Biochemist: Which surface does this antibody Fv cover on its target, the PapB/FocB family fimbrial expression transcriptional regulator from Escherichia?

The target sequence: MSENHFEILLSLTPINSQKVRLALKNYFVDGCTRKKTCERNNVSQGYFSISMRKVMQTNRFVASIAEFYIPNRF

The starting Fv: VH: QVQLVQSGAEVKKPGASVKVSCKAFGYTFTSYAMHWVRQAPGQGLEWVGWISTYKGHTRYAQKFQGRVTMTRDTSISTAYMELSRLRSDDTAVYYCARIKRPFDDVKESWGQGTMVTVSS VL: DIQMTQSPSSVSASVGDRVTIACQASQYVLSDVNWYQQRPGKAPQLLIYAASRLQSGVPSRFSGSGSGTDFTLTINSLQPEDFATYYCQQRYDDPPTFGGGTKLEIK

Predicted starting complex, target first:
């Protein structure tokens, strides 16, 4: 997931904790492992899993409505 | 559709360096990190490290720290792995891979591998 | 580092057989385990992720199970194309280590 894509998704979520936002970026953008990501950012694995699910649900929701905003092709 | 194409086989002497390239096709290169994994002849798989293609951040397995450098050129969608101070036990096939995350829609893709032979 | 121990190191089986491959982690890894197939001379291909989820395009005869430290890959009704080497990998902690592999050979 690109950084711009991730930041847009994150802006659509209620996730405001800076350490949780950085942990999610390490995971989705940088490809870090779950345990190392949680340790480096001092985030519980349970809360991290809830937050990951919220980002993915937001991504699916945006994808499902994207056709209403995409311009017609030539 | 998605394809990772690696540079050709290399033969090196102990103490030399090798730089393997991995060119990405069929997806937005900066959207996914690139991982590097090696396999010695007749042996299992060993993770070497990872690079963020967007920002260039890297992480290396401890045994390669100080000898491996991962870079990328976003203008040609290409990742690089350079391994220095080569030893005979660095003889392996080196793979690049775009990995899958559990909640990701993408298919995991691996390069064809680059054989690096280190012999005196 | 988390050690992944695969057993057996090799299996001899016939087309139509059921094969089970085990992988044990040296510490708890939740369900963050992948399974890979590697055919001779080819790169590994992802079969199973998150211990039990099939990668898109993988035949349903492949299944994975387990959590914590003990994981299994099961192949029901072996096909000729399934004769390959299989690797587990944990993705729970750095480095994301692989098992030693299980070579599946035709009997």

Structural biologist: It covers the loop from G31 to T33, helical residues nearby, including basic R34, K35 and K36, and the N-terminus. All structures and binding effects here are computed, not measured. Numbering is sequential along each chain; binder residues carry VH or VL, and the others are the target's.

Biochemist: VL D93 lies against K35 and forms a salt bridge with it, though acidic E39 is close. Would VL D93→Q outcompete the starting design?

Structural biologist: No, it is predicted to lose. The variant has no reliable modelled position, but a neutral amide cannot keep the salt bridge, which may explain the loss.

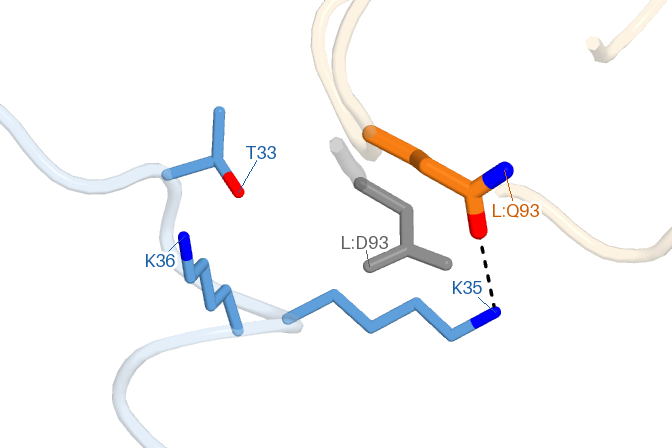
VL D93→Q, with the old side chain in gray, the new one in orange, and target T33, K35 and K36 in blue. Here and below, any dashes link polar atoms that lie close in one sampled model; only those that persist from model to model count as bonds in the text.

Biochemist: VH Y32 grazes M1, VH Y54 rests on E3, and VL D94 hydrogen-bonds to T33 and touches K36. Would VH Y32→I + VH Y54→R + VL D94→E leave binding unaffected?

Structural biologist: No, predicted binding drops, and the new contacts are uncertain. A longer acid might fit T33 poorly, but any of these substitutions could be responsible.

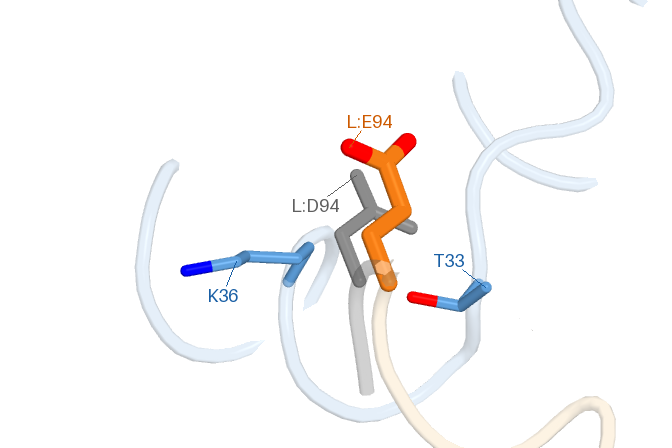
VL D94→E beside target T33 and K36.

Biochemist: VH P102 only brushes Y27, as VL R91 does T33 and R34. Does VH P102→N + VL R91→L improve affinity?

Structural biologist: No, computed affinity is steady. VH N102 hydrogen-bonds to the M1 backbone, and VL L91 pairs its backbone with that of R34. These additions apparently bring little net benefit, and the start remains the incumbent.

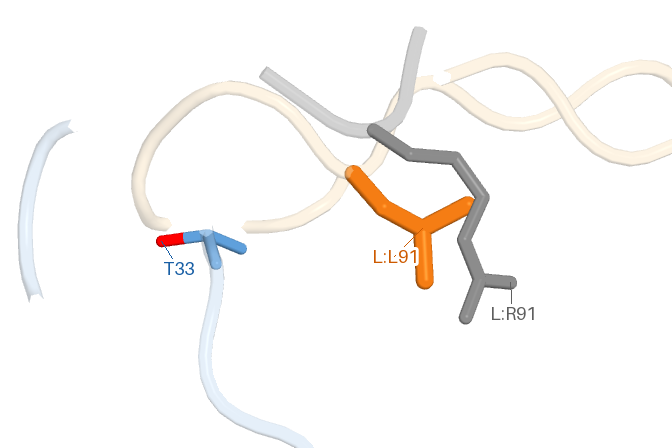
VL R91→L beside target T33.

Biochemist: VH S52 skims D30, VH R59 sits near like-charged R40, and VH D104 has no consistent partner. Would VH S52→Y + VH R59→N + VH D104→W compromise the hold?

Structural biologist: Yes, a weaker hold is predicted, with no dependable arrangement to inspect. The bulky aromatics might crowd the interface, though that is conjecture.

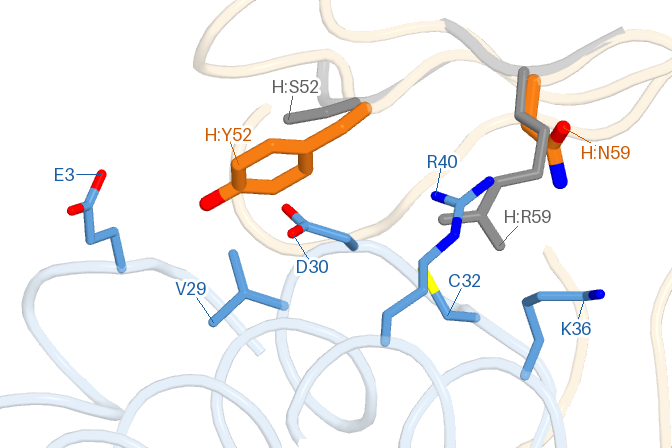
VH S52→Y + VH R59→N laid onto the incumbent's pose, near target V29, D30, C32 and R40.

Biochemist: VH S31 contacts S2, while VL D93 and VL D94 engage K35, T33 and K36. Could VH S31→D + VL D93→P + VL D94→T boost binding?

Structural biologist: No, it is expected to reduce binding. The geometry is unresolved, but taking both acids out of CDR-L3 plausibly weakens its attraction to the target's lysines.

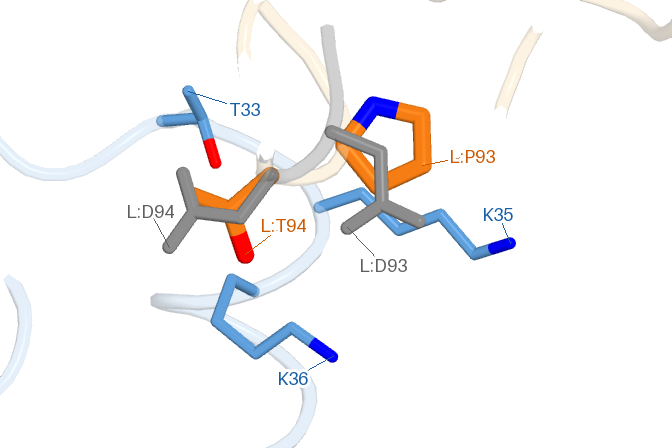
VL D93→P + VL D94→T laid onto the incumbent's pose, with target T33, K35 and K36.

Biochemist: The next step is VH I99→S + VL D93→K, replacing a faint contact with G31 and the acid paired with K35. Would it outcompete the incumbent?

Structural biologist: No, it loses in the prediction. Its placement is unclear, but a lysine facing K35 would presumably turn attraction into repulsion. The VH substitution may also contribute.

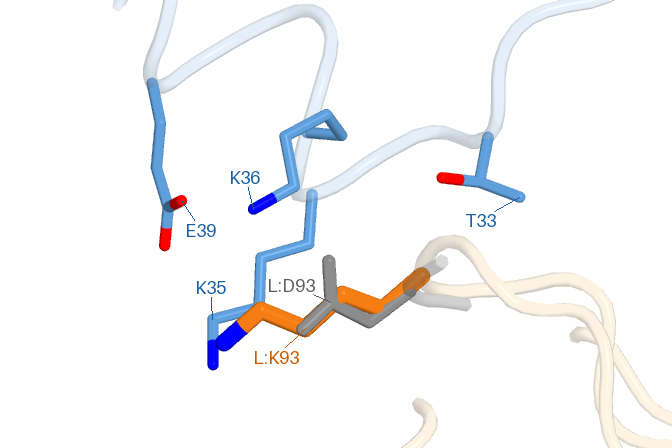
VL D93→K laid onto the incumbent's pose, with target T33, K35, K36 and E39.

Biochemist: VH K55, in CDR-H2, sits near another positive charge, K25. Is it true that VH K55→R leaves binding unaffected?

Structural biologist: Yes, modelled binding is essentially unaffected. Arginine keeps the same charge near K25, so any repulsion probably persists. The incumbent stays.

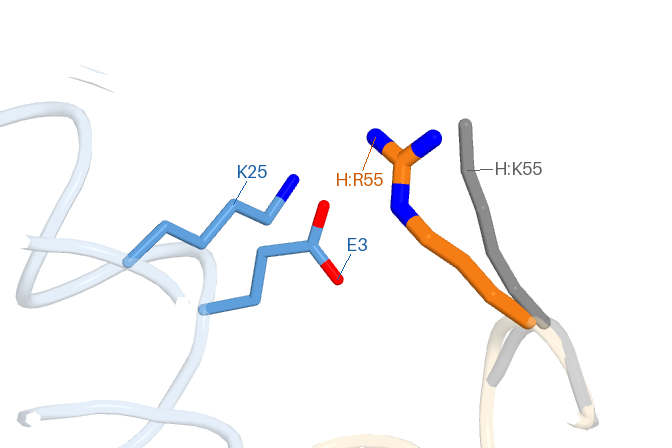
VH K55→R near target E3 and K25, with the old binder laid onto the new pose.

Biochemist: VL L30 leans on R34, VL D32 forms a salt bridge with it, and VL R91 lightly touches it and T33. Tell me whether VL L30→N + VL D32→L + VL R91→I improves affinity.

Structural biologist: No, predicted affinity drops. No trustworthy complex emerges, so I can only infer that changing both the packing and the charges around R34 is costly.

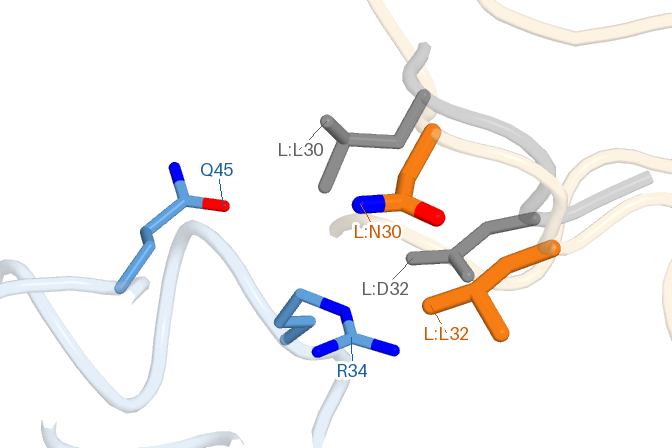
VL L30→N + VL D32→L laid onto the incumbent's pose, with target R34 and Q45.

Biochemist: VL D93→E keeps the charge that pairs with K35. Would it compromise the hold?

Structural biologist: Yes, the computed hold weakens, and the contacts cannot be assigned. Since glutamine and glutamate each lose alone, aspartate's shorter reach seems to matter; charge is not enough.

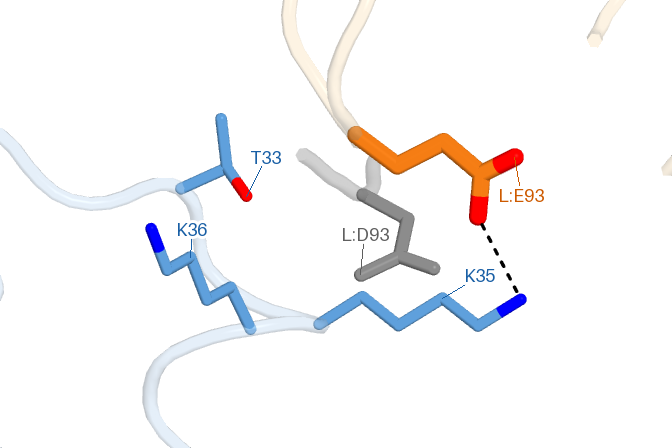
VL D93→E beside target T33, K35 and K36.

Biochemist: VH F103, in CDR-H3, rests against M56. Could VH F103→I boost binding?

Structural biologist: No, predicted binding stays level. Isoleucine touches M1, F28, V55, M56 and N59, suggesting that this largely hydrophobic patch needs no aromatic ring. The substitution is not kept.

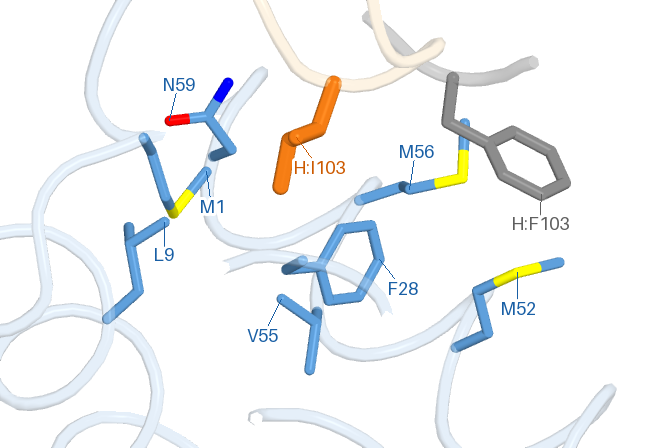
VH F103→I among target M1, F28, M52, V55, M56 and N59.

Biochemist: VL P96, in CDR-L3, just reaches T33. Would VL P96→L outcompete the incumbent?

Structural biologist: Yes, it is predicted to, and it becomes the incumbent. Leucine still only grazes T33, so direct contact does not explain the gain. Elsewhere, VH W50 meets G31, VH K55 forms a salt bridge with D30, and VL Q27 hydrogen-bonds to K35. Perhaps replacing proline lets the Fv settle differently.

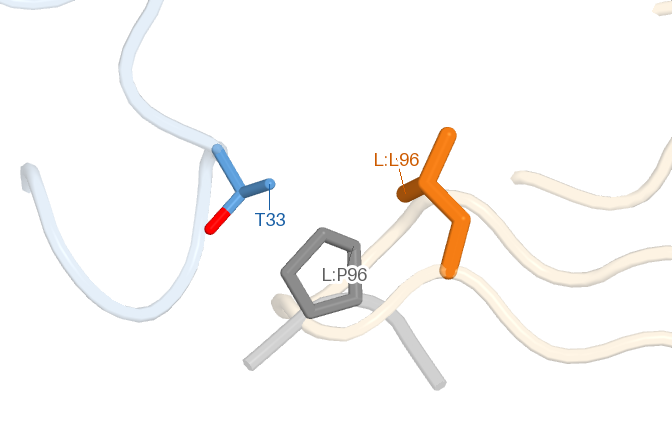
VL P96→L beside target T33.

Biochemist: In this incumbent, VH T30 skims M1 and S2, VH H57 skims D30, and VH F103 lies against M52, R53 and M56. Would VH T30→F + VH H57→E + VH F103→V leave binding unaffected?

Structural biologist: No, predicted binding rises greatly, and all three carry forward. VH E57 forms a salt bridge with R40, VH V103 nestles against Y27, F28, M52 and M56, and VH F30 merely brushes S2. Charge pairing and hydrophobic fit are both plausible causes, though neither is isolated. The gain comes despite losing the bridge from VL D32 to R34.

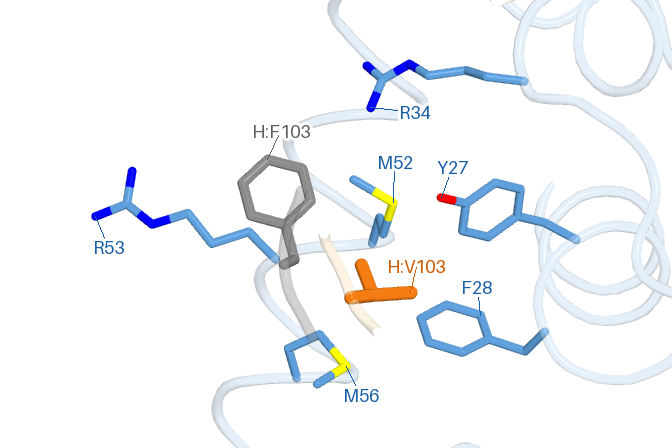
VH F103→V among target Y27, F28, M52, R53 and M56.

Biochemist: VH F30 has that slight contact with S2, and VH K55 bridges to D30 but sits near positive R40. Does VH F30→T + VH K55→S improve affinity?

Structural biologist: Yes, computed affinity improves, making this the incumbent. The restored threonine grazes V29, while VH S55 and VH S52 hydrogen-bond to D30. Serine may satisfy D30 without repelling R40, although the reversion could share the credit.

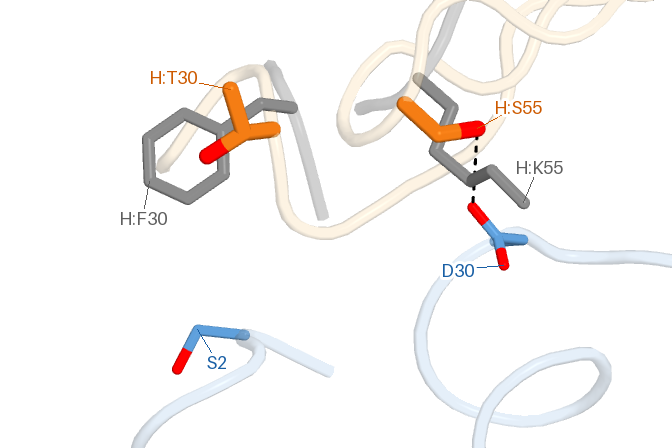
VH F30→T + VH K55→S with target S2 and D30.

Biochemist: VH S52 now sits against D30 with that hydrogen bond, and VH R59 remains near R40. Would VH S52→R + VH R59→W compromise the hold?

Structural biologist: Yes, the predicted hold is far weaker. VH R52 gains a salt bridge with D30 and VH W59 lies on R40, but VH S31 loses M1 and VH W50 loses G31. The larger side chains probably push their neighbours out of position.

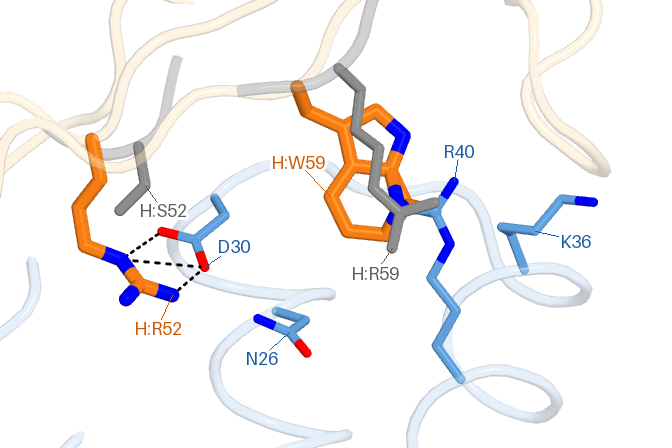
VH S52→R + VH R59→W near target N26, D30, K36 and R40, with the old binder laid onto the new pose.

Biochemist: VH S31 hydrogen-bonds to the M1 and S2 backbones. VH Y54 bonds to E3 and touches K25 and V29, while VL Y92 lies along R34, K35 and Q45, hydrogen-bonding to each. Could VH S31→H + VH Y54→N + VL Y92→Q boost binding?

Structural biologist: No, modelled binding falls. VH H31 keeps M1, VH N54 touches V29 and bonds to D30, and VL Q92 still bonds to R34, K35 and Q45. Even the VL D32 salt bridge returns. With polar contacts so well supplied, lost aromatic packing is a likely cause.

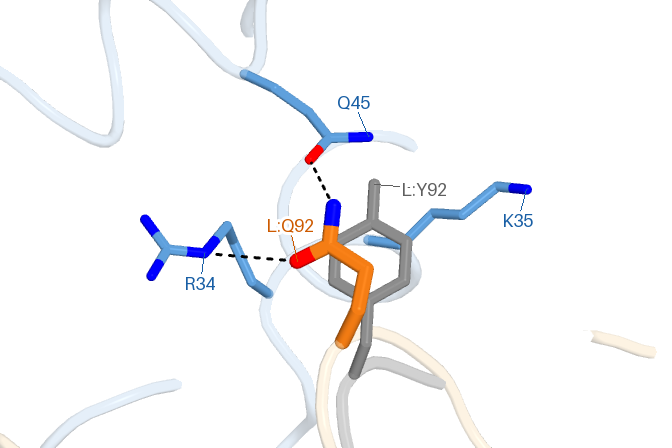
VL Y92→Q beside target R34, K35 and Q45.

Biochemist: VH Y54→F removes the hydroxyl from the tyrosine that hydrogen-bonds to E3. Would that variant outcompete the incumbent?

Structural biologist: Plausibly not; they are evenly matched in the prediction, so tyrosine stays. Phenylalanine still covers E3, K25 and V29, suggesting that the hydrogen bond is dispensable.

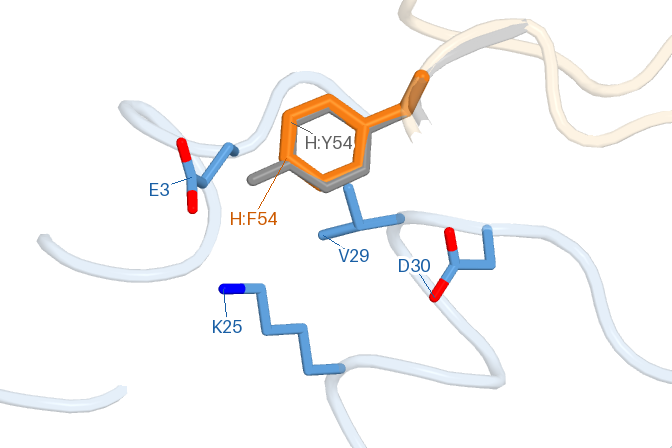
VH Y54→F among target E3, K25, V29 and D30.

Biochemist: Which design ranks best overall?

Structural biologist: The one carrying VH K55→S + VH H57→E + VH F103→V + VL P96→L. It is predicted to bind far better than the start, with a confidently modelled interface.

Its sequence: VH: QVQLVQSGAEVKKPGASVKVSCKAFGYTFTSYAMHWVRQAPGQGLEWVGWISTYSGETRYAQKFQGRVTMTRDTSISTAYMELSRLRSDDTAVYYCARIKRPVDDVKESWGQGTMVTVSS VL: DIQMTQSPSSVSASVGDRVTIACQASQYVLSDVNWYQQRPGKAPQLLIYAASRLQSGVPSRFSGSGSGTDFTLTINSLQPEDFATYYCQQRYDDPLTFGGGTKLEIK

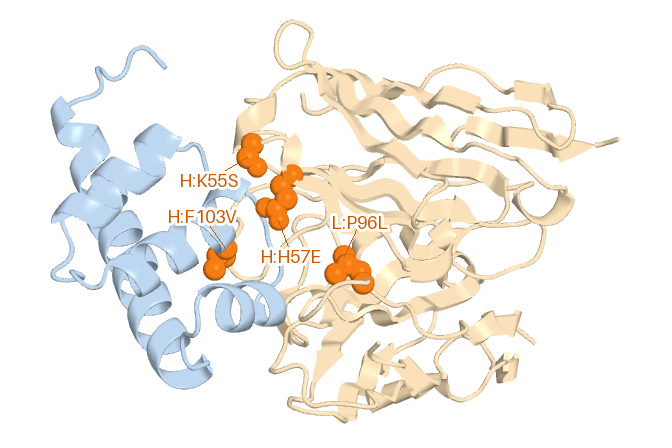
The final complex, with the target in pale blue, the binder in pale orange, and side chains that differ from the start as orange spheres.

Biochemist: What does this target want from a binder?

Structural biologist: Along T33 to K36, the predictions favor aspartate at VL 93, with leucine nearby at VL 96; single substitutions support both. VL Y92 and VL D94 supply packing and hydrogen bonds there, though they change only in combinations.

Also from combined substitutions, the predictions favor small hydrogen-bonding side chains at VH 52 and VH 55 beside D30, an acid at VH 57 facing R40, and a compact hydrophobe at VH 103 against Y27, F28, M52 and M56. Either tyrosine or phenylalanine suits VH 54. VH W50 covers the target loop and VH R101 bonds to the Y27 and F28 backbones, but neither is varied.

They argue against replacing VL D93, even with glutamate, putting bulk at VH 52, or giving up the rings at VH 54 and VL 92 together. A new salt bridge seems a poor trade when it disturbs the surrounding fit.